Substitutions in an antibody Fv designed against Cas2

The target is the bacterial CRISPR-associated endonuclease Cas2.

Target sequence (residues cited without a prefix): MPYIICYDITSNKTRKIIHDTLITQGEKVNLSVFELDLKECKLNSLIIKLNLLINPKTDTIKIYKIPTKTYLNTITIGTNPISTNYI

Starting Fv (heavy chain H: and light chain L:, each numbered sequentially): VH: QVQLVESGGGVVRPGRSLRLSCAASGFTFSDYIMNWVRQAPGKGLEWVAYIGAFGLFKYYRDSVKGRFTISRDDSKNTLYLQMNSLRTEDTAVYYCARLLGFDFDSNGNRVASAVWGLGTTVTVSS VL: DIVMTQSPLSLSVTPGEPASISCRSSQSLLEDLGLYLLDWYLQKPGHSPQLLIYLASRRASGVPDRFSGSGSGTEYTLKISRVEAEDVGVYYCMQSDDDLYTFGQGTKLEIK

Computed backbone of the complex, before any changes:
Amino acid sequence: MPYIICYDITSNKTRKIIHDTLITQGEKVNLSVFELDLKECKLNSLIIKLNLLINPKTDTIKIYKIPTKTYLNTITIGTNPISTNYI
Amino acid sequence: QVQLVESGGGVVRPGRSLRLSCAASGFTFSDYIMNWVRQAPGKGLEWVAYIGAFGLFKYYRDSVKGRFTISRDDSKNTLYLQMNSLRTEDTAVYYCARLLGFDFDSNGNRVASAVWGLGTTVTVSS
Amino acid sequence: DIVMTQSPLSLSVTPGEPASISCRSSQSLLEDLGLYLLDWYLQKPGHSPQLLIYLASRRASGVPDRFSGSGSGTEYTLKISRVEAEDVGVYYCMQSDDDLYTFGQGTKLEIK
Repeated sequence: MPYIICYDITSNKTRKIIHDTLITQGEKVNLSVFELDLKECKLNSLIIKLNLLINPKTDTIKIYKIPTKTYLNTITIGTNPISTNYI
Repeated sequence: QVQLVESGGGVVRPGRSLRLSCAASGFTFSDYIMNWVRQAPGKGLEWVAYIGAFGLFKYYRDSVKGRFTISRDDSKNTLYLQMNSLRTEDTAVYYCARLLGFDFDSNGNRVASAVWGLGTTVTVSS
Repeated sequence: DIVMTQSPLSLSVTPGEPASISCRSSQSLLEDLGLYLLDWYLQKPGHSPQLLIYLASRRASGVPDRFSGSGSGTEYTLKISRVEAEDVGVYYCMQSDDDLYTFGQGTKLEIK
């Protein structure tokens, strides 16, 4: 199931840890934006991990579930970050 | 106040159906995996099913698969369990549960907790 | 399914003395983000269960510090440093590392 994760993290240390966590789970598609394809137990584990990492007073993470048909109809303008060296 | 309230239990004969409901309040219901857990008289806890935060993923213990259907209506903050083809071994107290969640106190500190309802009793007997 | 095996199944403890409950899983509960997806619940007589420990070692909200959890891989332990009368009930471990969740059989703790 495709998911979009967007985050706004105040601390540089925390932002790096969030990035390093997410890069193991999916593809970076923009600054602070990842696309993931996860089953439910993996998404649940990720949500638990992110809750442990953030400062809830300053940090925000939004997770959007994107139906596959909607995801496949996504328009990209400019350089496609997924297409560079991914194969 | 964070709360789960089950309803819809009763006494039925084998082969019949029941529908359980669970009303949630005091937390953002749509953000969480929601579970049904049951406990037969004098026995331990037994996980029955869960439904994902987006309502697409549904998982069932093998003994109820094909007979039970978990569902949720996030606009009503309500979890459901449709129980068909009931058997005597389905007799139990059925709990609605958020098995693990993260809330934040007035100081912004993370607090981890579970929310369980009081349960609703299902008795399947001839 | 991941089988969860608790030991002992029954425990009788003098107030003020320590208690230890073991939980063994049929496979490792370490998931790829470094979390151990093992939780402990207490069901007091006549009550719904309550969360004590999550992720093997973290205390839930409002849980006294006499409760501690440890373990990794397939072996997990719940310890109570000084048992009190309010600790009576049945303790369950639960795994959520797989699509199908499972509880251990439960450990009944009683006061001598």

All structures and binding effects described here are computed, and none is measured.

(1) L:L35→Q, in CDR-L1, is predicted to leave affinity about as it is. The leucine lies against S45, I48 and K49 on a target helix. Glutamine keeps the K49 contact and hydrogen-bonds to the S45 backbone, which may offset the lost packing. The starting design remains the parent.

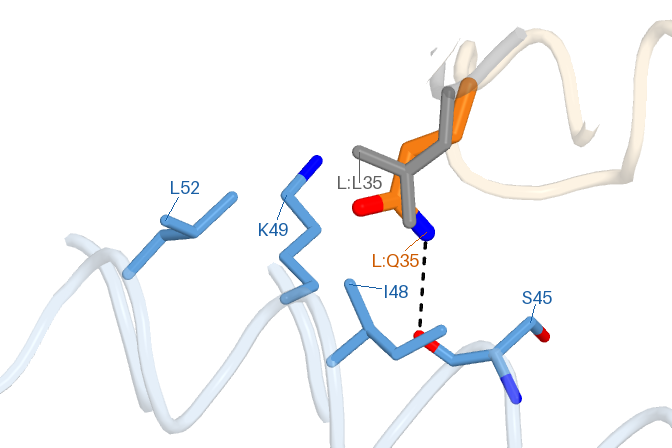
L:L35→Q beside S45, I48, K49 and L52, with the old side chain in gray, the new one in orange and target residues in blue. In every panel, a dashed line is a polar contact in that particular model; some don't hold up in repeat predictions, and the text doesn't count them.

(2) Checked in silico, H:L56→D in CDR-H2 looks like an upgrade. Leucine only rests against K65, on a target strand, whereas aspartate keeps that contact and adds a salt bridge. The charge pair apparently outweighs the closeness of the like-charged E40. This mutant becomes the parent.

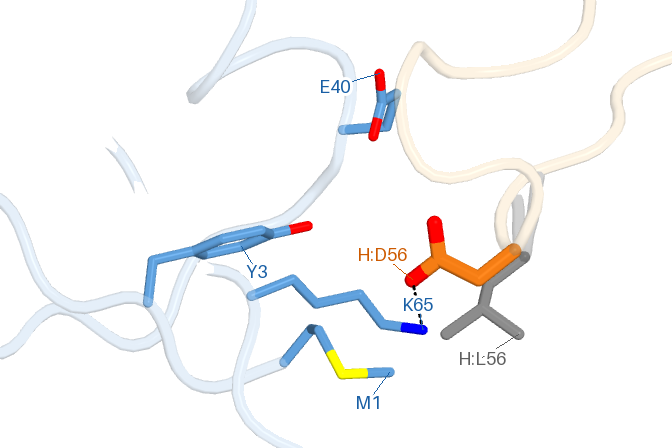
H:L56→D with target residues M1, Y3, E40 and K65.

(3) L:L33→E, in CDR-L1, is expected to weaken the complex greatly. Leucine packs against Q25, L46 and K49, and its backbone hydrogen-bonds to K49; glutamate offers only a salt bridge to K49. Although L:D99 gains a salt bridge to K39, L:D32 loses its own to K42, L:E31 leaves S45 and L:L35 leaves I48. The leucine, which is retained, probably seats the whole loop.

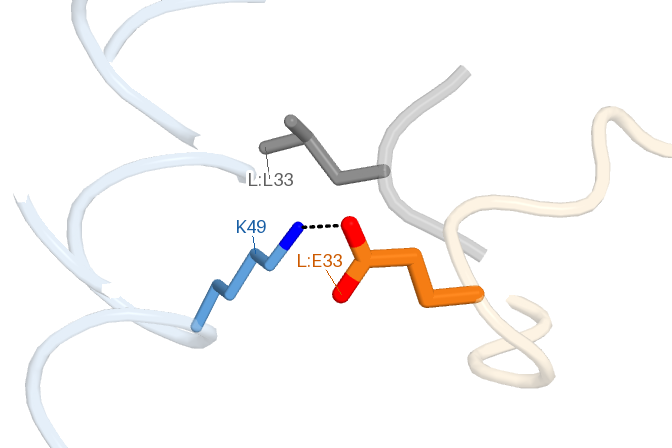
L:L33→E near target K49, with the parent overlaid on the mutant's pose.

(4) Predicted affinity improves with L:D97→F, in CDR-L3. Aspartate makes no stable contact with the target and phenylalanine only grazes C41, so direct contacts do not explain the gain. The substitution is carried forward alongside H:L56→D.

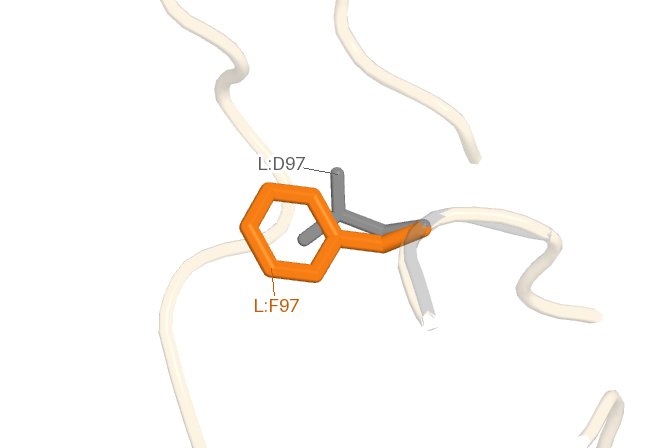
L:D97→F, with no target residue near enough to be drawn.

(5) L:L33→N is predicted to lower affinity. Asparagine preserves the packing and backbone hydrogen bond with K49 and adds a bond to the S45 backbone, but gives up Q25 and L46. New contacts of L:E31 with K42 and L:L37 with S45 do not appear to compensate. Together with the glutamate mutant, this suggests that the site needs a nonpolar side chain. The parent is kept.

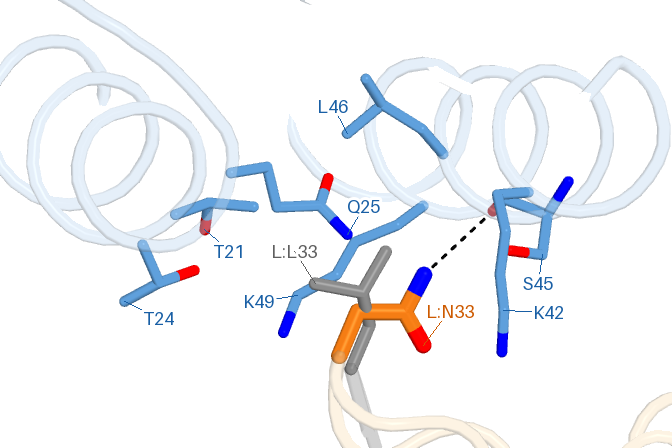
L:L33→N among target residues including Q25, S45, L46 and K49.

(6) In silico, H:R110→H in CDR-H3 looks about neutral. Arginine hydrogen-bonds to the backbone of N51 and I54 and lies against N51 and L52. The shorter histidine keeps both N51 interactions and touches P56 in place of the others, seemingly an even exchange. Arginine stays.

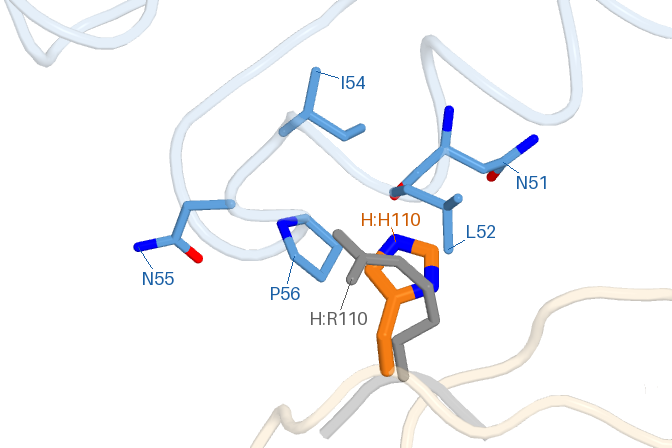
H:R110→H with target residues N51, L52, I54, N55 and P56.

(7) H:F102→S, in CDR-H3, is expected to destabilize the complex severely. The parent's ring covers I48 and N51 on the target helix, a surface that a small polar serine is unlikely to fill. The mutant cannot be placed reliably on the target, so this explanation rests on the parent's contacts alone. The substitution is dropped.

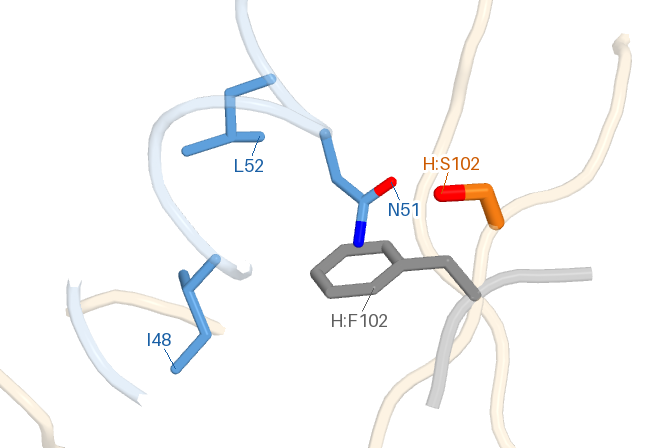
H:F102→S with target residues I48, N51 and L52.

(8) Predicted affinity is essentially unaltered by H:N107→Y, in CDR-H3. A backbone hydrogen bond to K57 disappears, and tyrosine finds no lasting partner. Nearby, H:R110 gains P56 while losing its packing against N51 and L52 and its bond to the N51 backbone. This part of the interface seems to rearrange at little cost. The parent is unchanged.

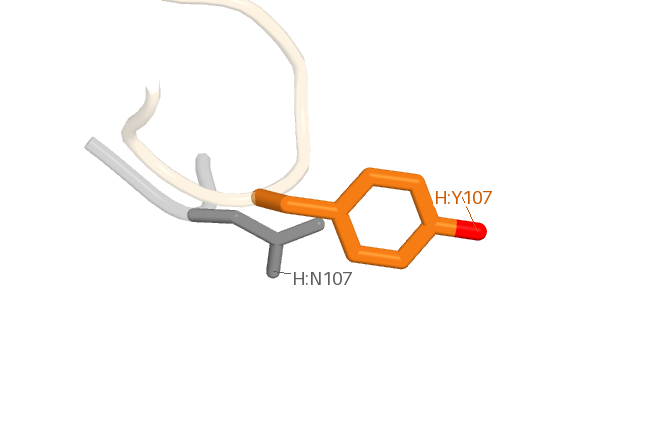
H:N107→Y, with no target residue within drawing range.

(9) H:F54→I, in CDR-H2, is predicted to reduce affinity sharply. Phenylalanine spans Y3, I63 and K65 on the target strands and L43 on the helix, while isoleucine reaches only K65. H:D56 no longer sits close to E40, but any relief from repulsion appears minor beside the lost packing. Phenylalanine is retained.

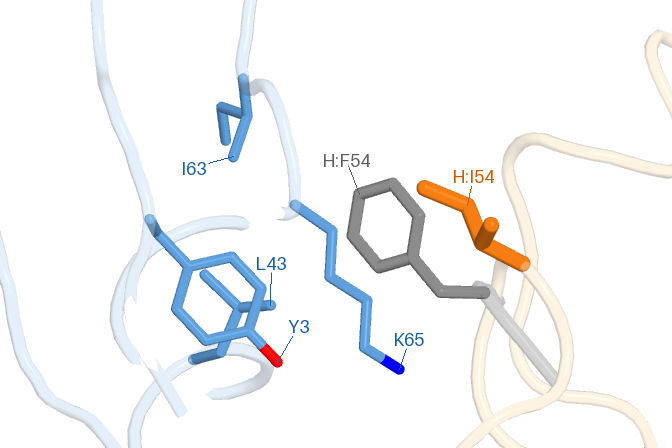
H:F54→I with target residues Y3, L43, I63 and K65.

(10) When modelled, H:Y59→N in CDR-H2 looks much like the parent. Tyrosine leans on E40, and the smaller asparagine has no persistent target contact. That packing therefore seems to contribute little. The substitution is not adopted.

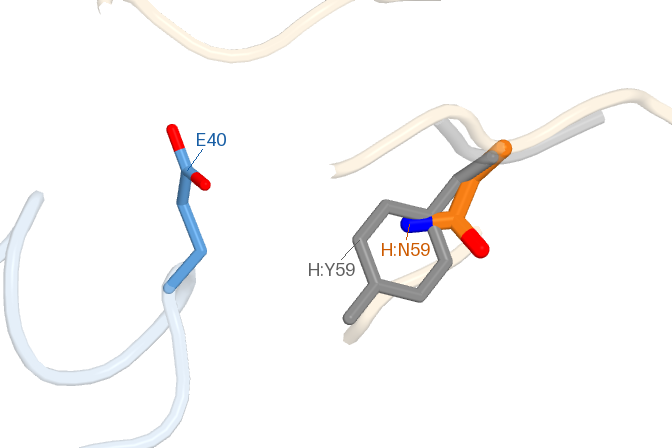
H:Y59→N beside target E40.

(11) H:D56→F is expected to weaken the complex. The ring contacts M1 and K65 and removes the like charge near E40, but forfeits the K65 salt bridge. With both leucine and phenylalanine ranking below aspartate, charge pairing appears more useful here than nonpolar bulk. Aspartate stays.

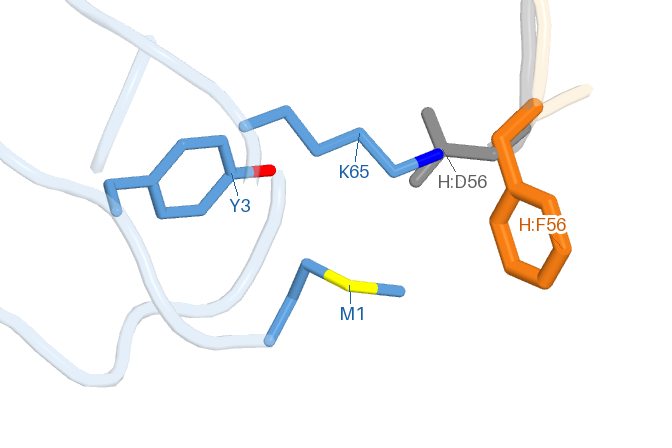
H:D56→F with target residues M1, Y3 and K65.

(12) Computed affinity is about the same with H:F57→L, in CDR-H2. Phenylalanine touches M1 and E40, and leucine touches only E40. H:F54 also loses L43, while H:D56 is no longer near E40. These changes may cancel, and the ring at H:57 seems dispensable. The parent is kept.

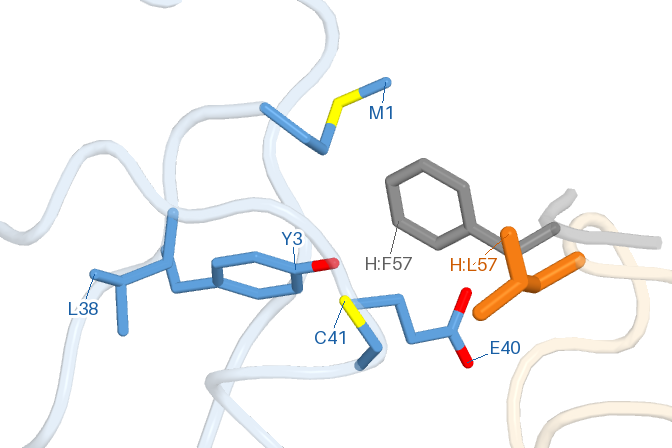
H:F57→L with target residues M1, Y3, L38, E40 and C41.

(13) H:F54→L is predicted to cause a large loss of affinity. Like isoleucine, leucine holds on to K65 but loses Y3, L43 and I63. Hydrophobicity alone thus seems insufficient, and the patch probably calls for the reach and flat face of an aromatic ring. The mutant is set aside.

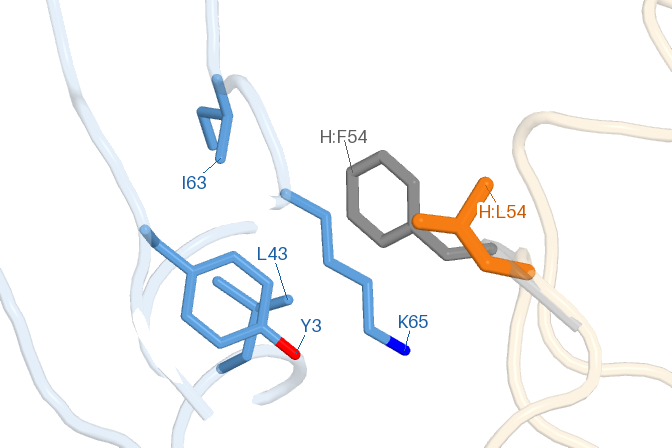
H:F54→L with target residues Y3, L43, I63 and K65.

(14) Checked in silico, H:F57→Q looks like a better binder. Glutamine gives up M1 but stays against E40, and H:D56 is again clear of that like charge. In addition, H:Y50 now packs against E40 and hydrogen-bonds to N44. Leucine also separates the charges, without a gain, so the benefit may come from the H:Y50 contacts or from having a polar amide beside E40. This mutant becomes the parent.

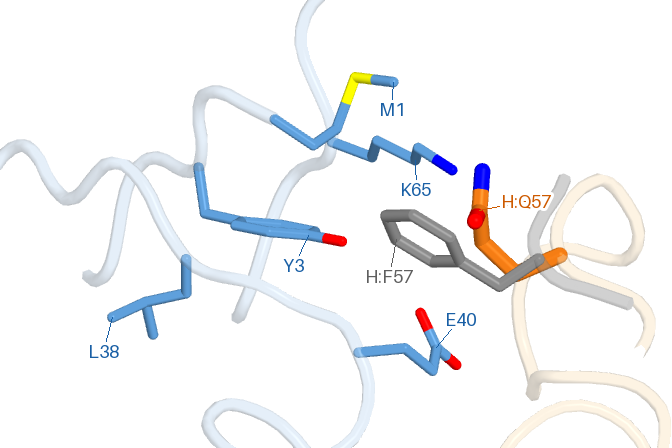
H:F57→Q with target residues M1, Y3, L38, E40 and K65.

(15) H:G52→N, in CDR-H2, is expected to leave the strength of the complex largely unchanged. Glycine scarcely reaches E40, whereas asparagine packs against it and forms a hydrogen bond. H:Y50 loses its own E40 contact, so one partner may simply replace another. Glycine is retained.

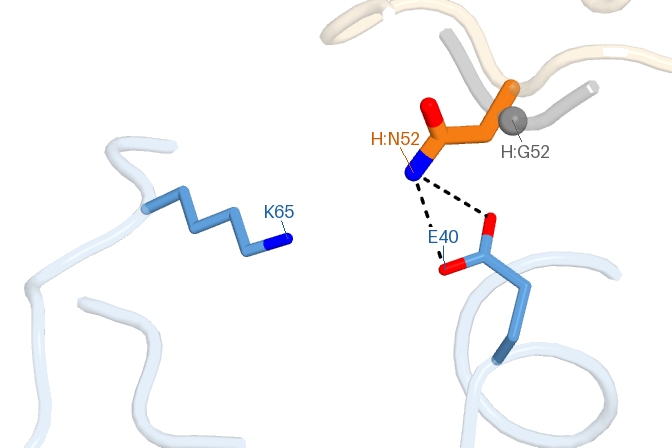
H:G52→N with target residues E40 and K65.

(16) Predicted affinity changes little with H:A53→Y, in CDR-H2. Alanine only brushes E40. Tyrosine lies along L43, N44 and I47, hydrogen-bonds to N44 and makes a backbone hydrogen bond with E40. However, H:Y50 loses both E40 and N44, which plausibly cancels the benefit. The parent stands.

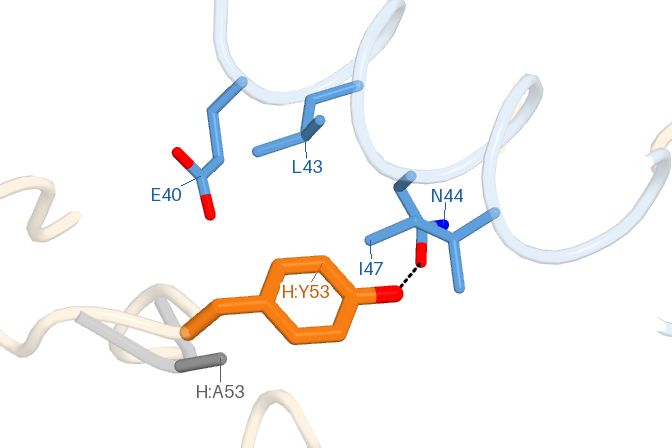
H:A53→Y with target residues E40, L43, N44 and I47.

(17) H:F104→Y, in CDR-H3, is predicted to leave affinity roughly as it is. Either ring rests on P56 in a target loop, and the added hydroxyl gains no hydrogen bond to the target. The substitution is not carried forward.

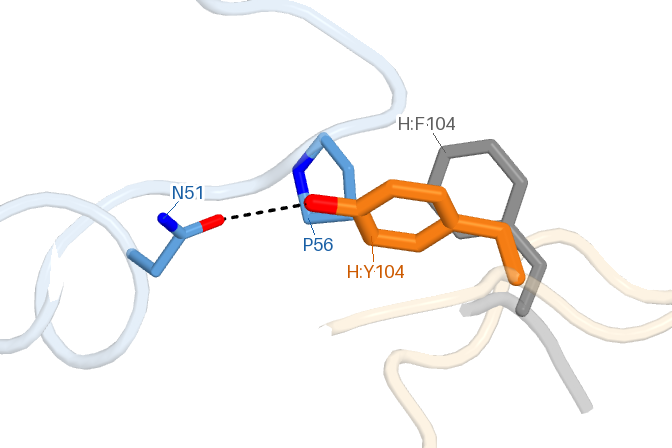
H:F104→Y with target residues N51 and P56.

The best design overall is mutant 14, which carries H:L56→D, H:F57→Q and L:D97→F. It ranks far above the starting design, and its interface is predicted with moderate confidence.

Final sequence: VH: QVQLVESGGGVVRPGRSLRLSCAASGFTFSDYIMNWVRQAPGKGLEWVAYIGAFGDQKYYRDSVKGRFTISRDDSKNTLYLQMNSLRTEDTAVYYCARLLGFDFDSNGNRVASAVWGLGTTVTVSS VL: DIVMTQSPLSLSVTPGEPASISCRSSQSLLEDLGLYLLDWYLQKPGHSPQLLIYLASRRASGVPDRFSGSGSGTEYTLKISRVEAEDVGVYYCMQSFDDLYTFGQGTKLEIK

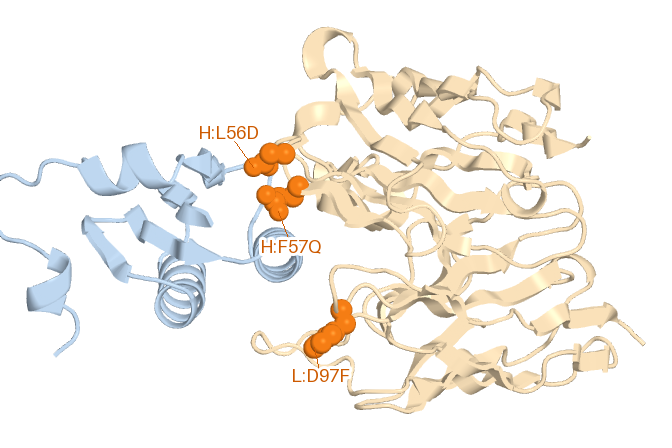
The final complex, with the target in pale blue, the Fv in pale orange and side chains that differ from the start as orange spheres.

Against this target, the predictions favor three nonpolar anchors. These are an aromatic ring at H:54 spanning Y3, L43, I63 and K65, a large side chain such as phenylalanine at H:102 over I48 and N51, and leucine at L:33 against Q25, L46 and K49. Beside the H:54 anchor they favor polar residues: aspartate at H:56 to pair with K65, and glutamine at H:57 against E40, with H:Y50 reaching E40 and N44. Phenylalanine is preferred to aspartate at L:97, for reasons the contacts leave open.

The predictions disfavor leucine or isoleucine at H:54, serine at H:102, nonpolar replacements for H:D56, and polar or charged residues at L:33, even when these bring a new hydrogen bond or salt bridge. The substitutions tried at L:35, H:59, H:104, H:107 and H:110 are tolerated without clear benefit. Added contacts at H:52 and H:53 likewise bring no predicted gain and coincide with losses at H:Y50, so a new interaction is best judged together with what its neighbors give up.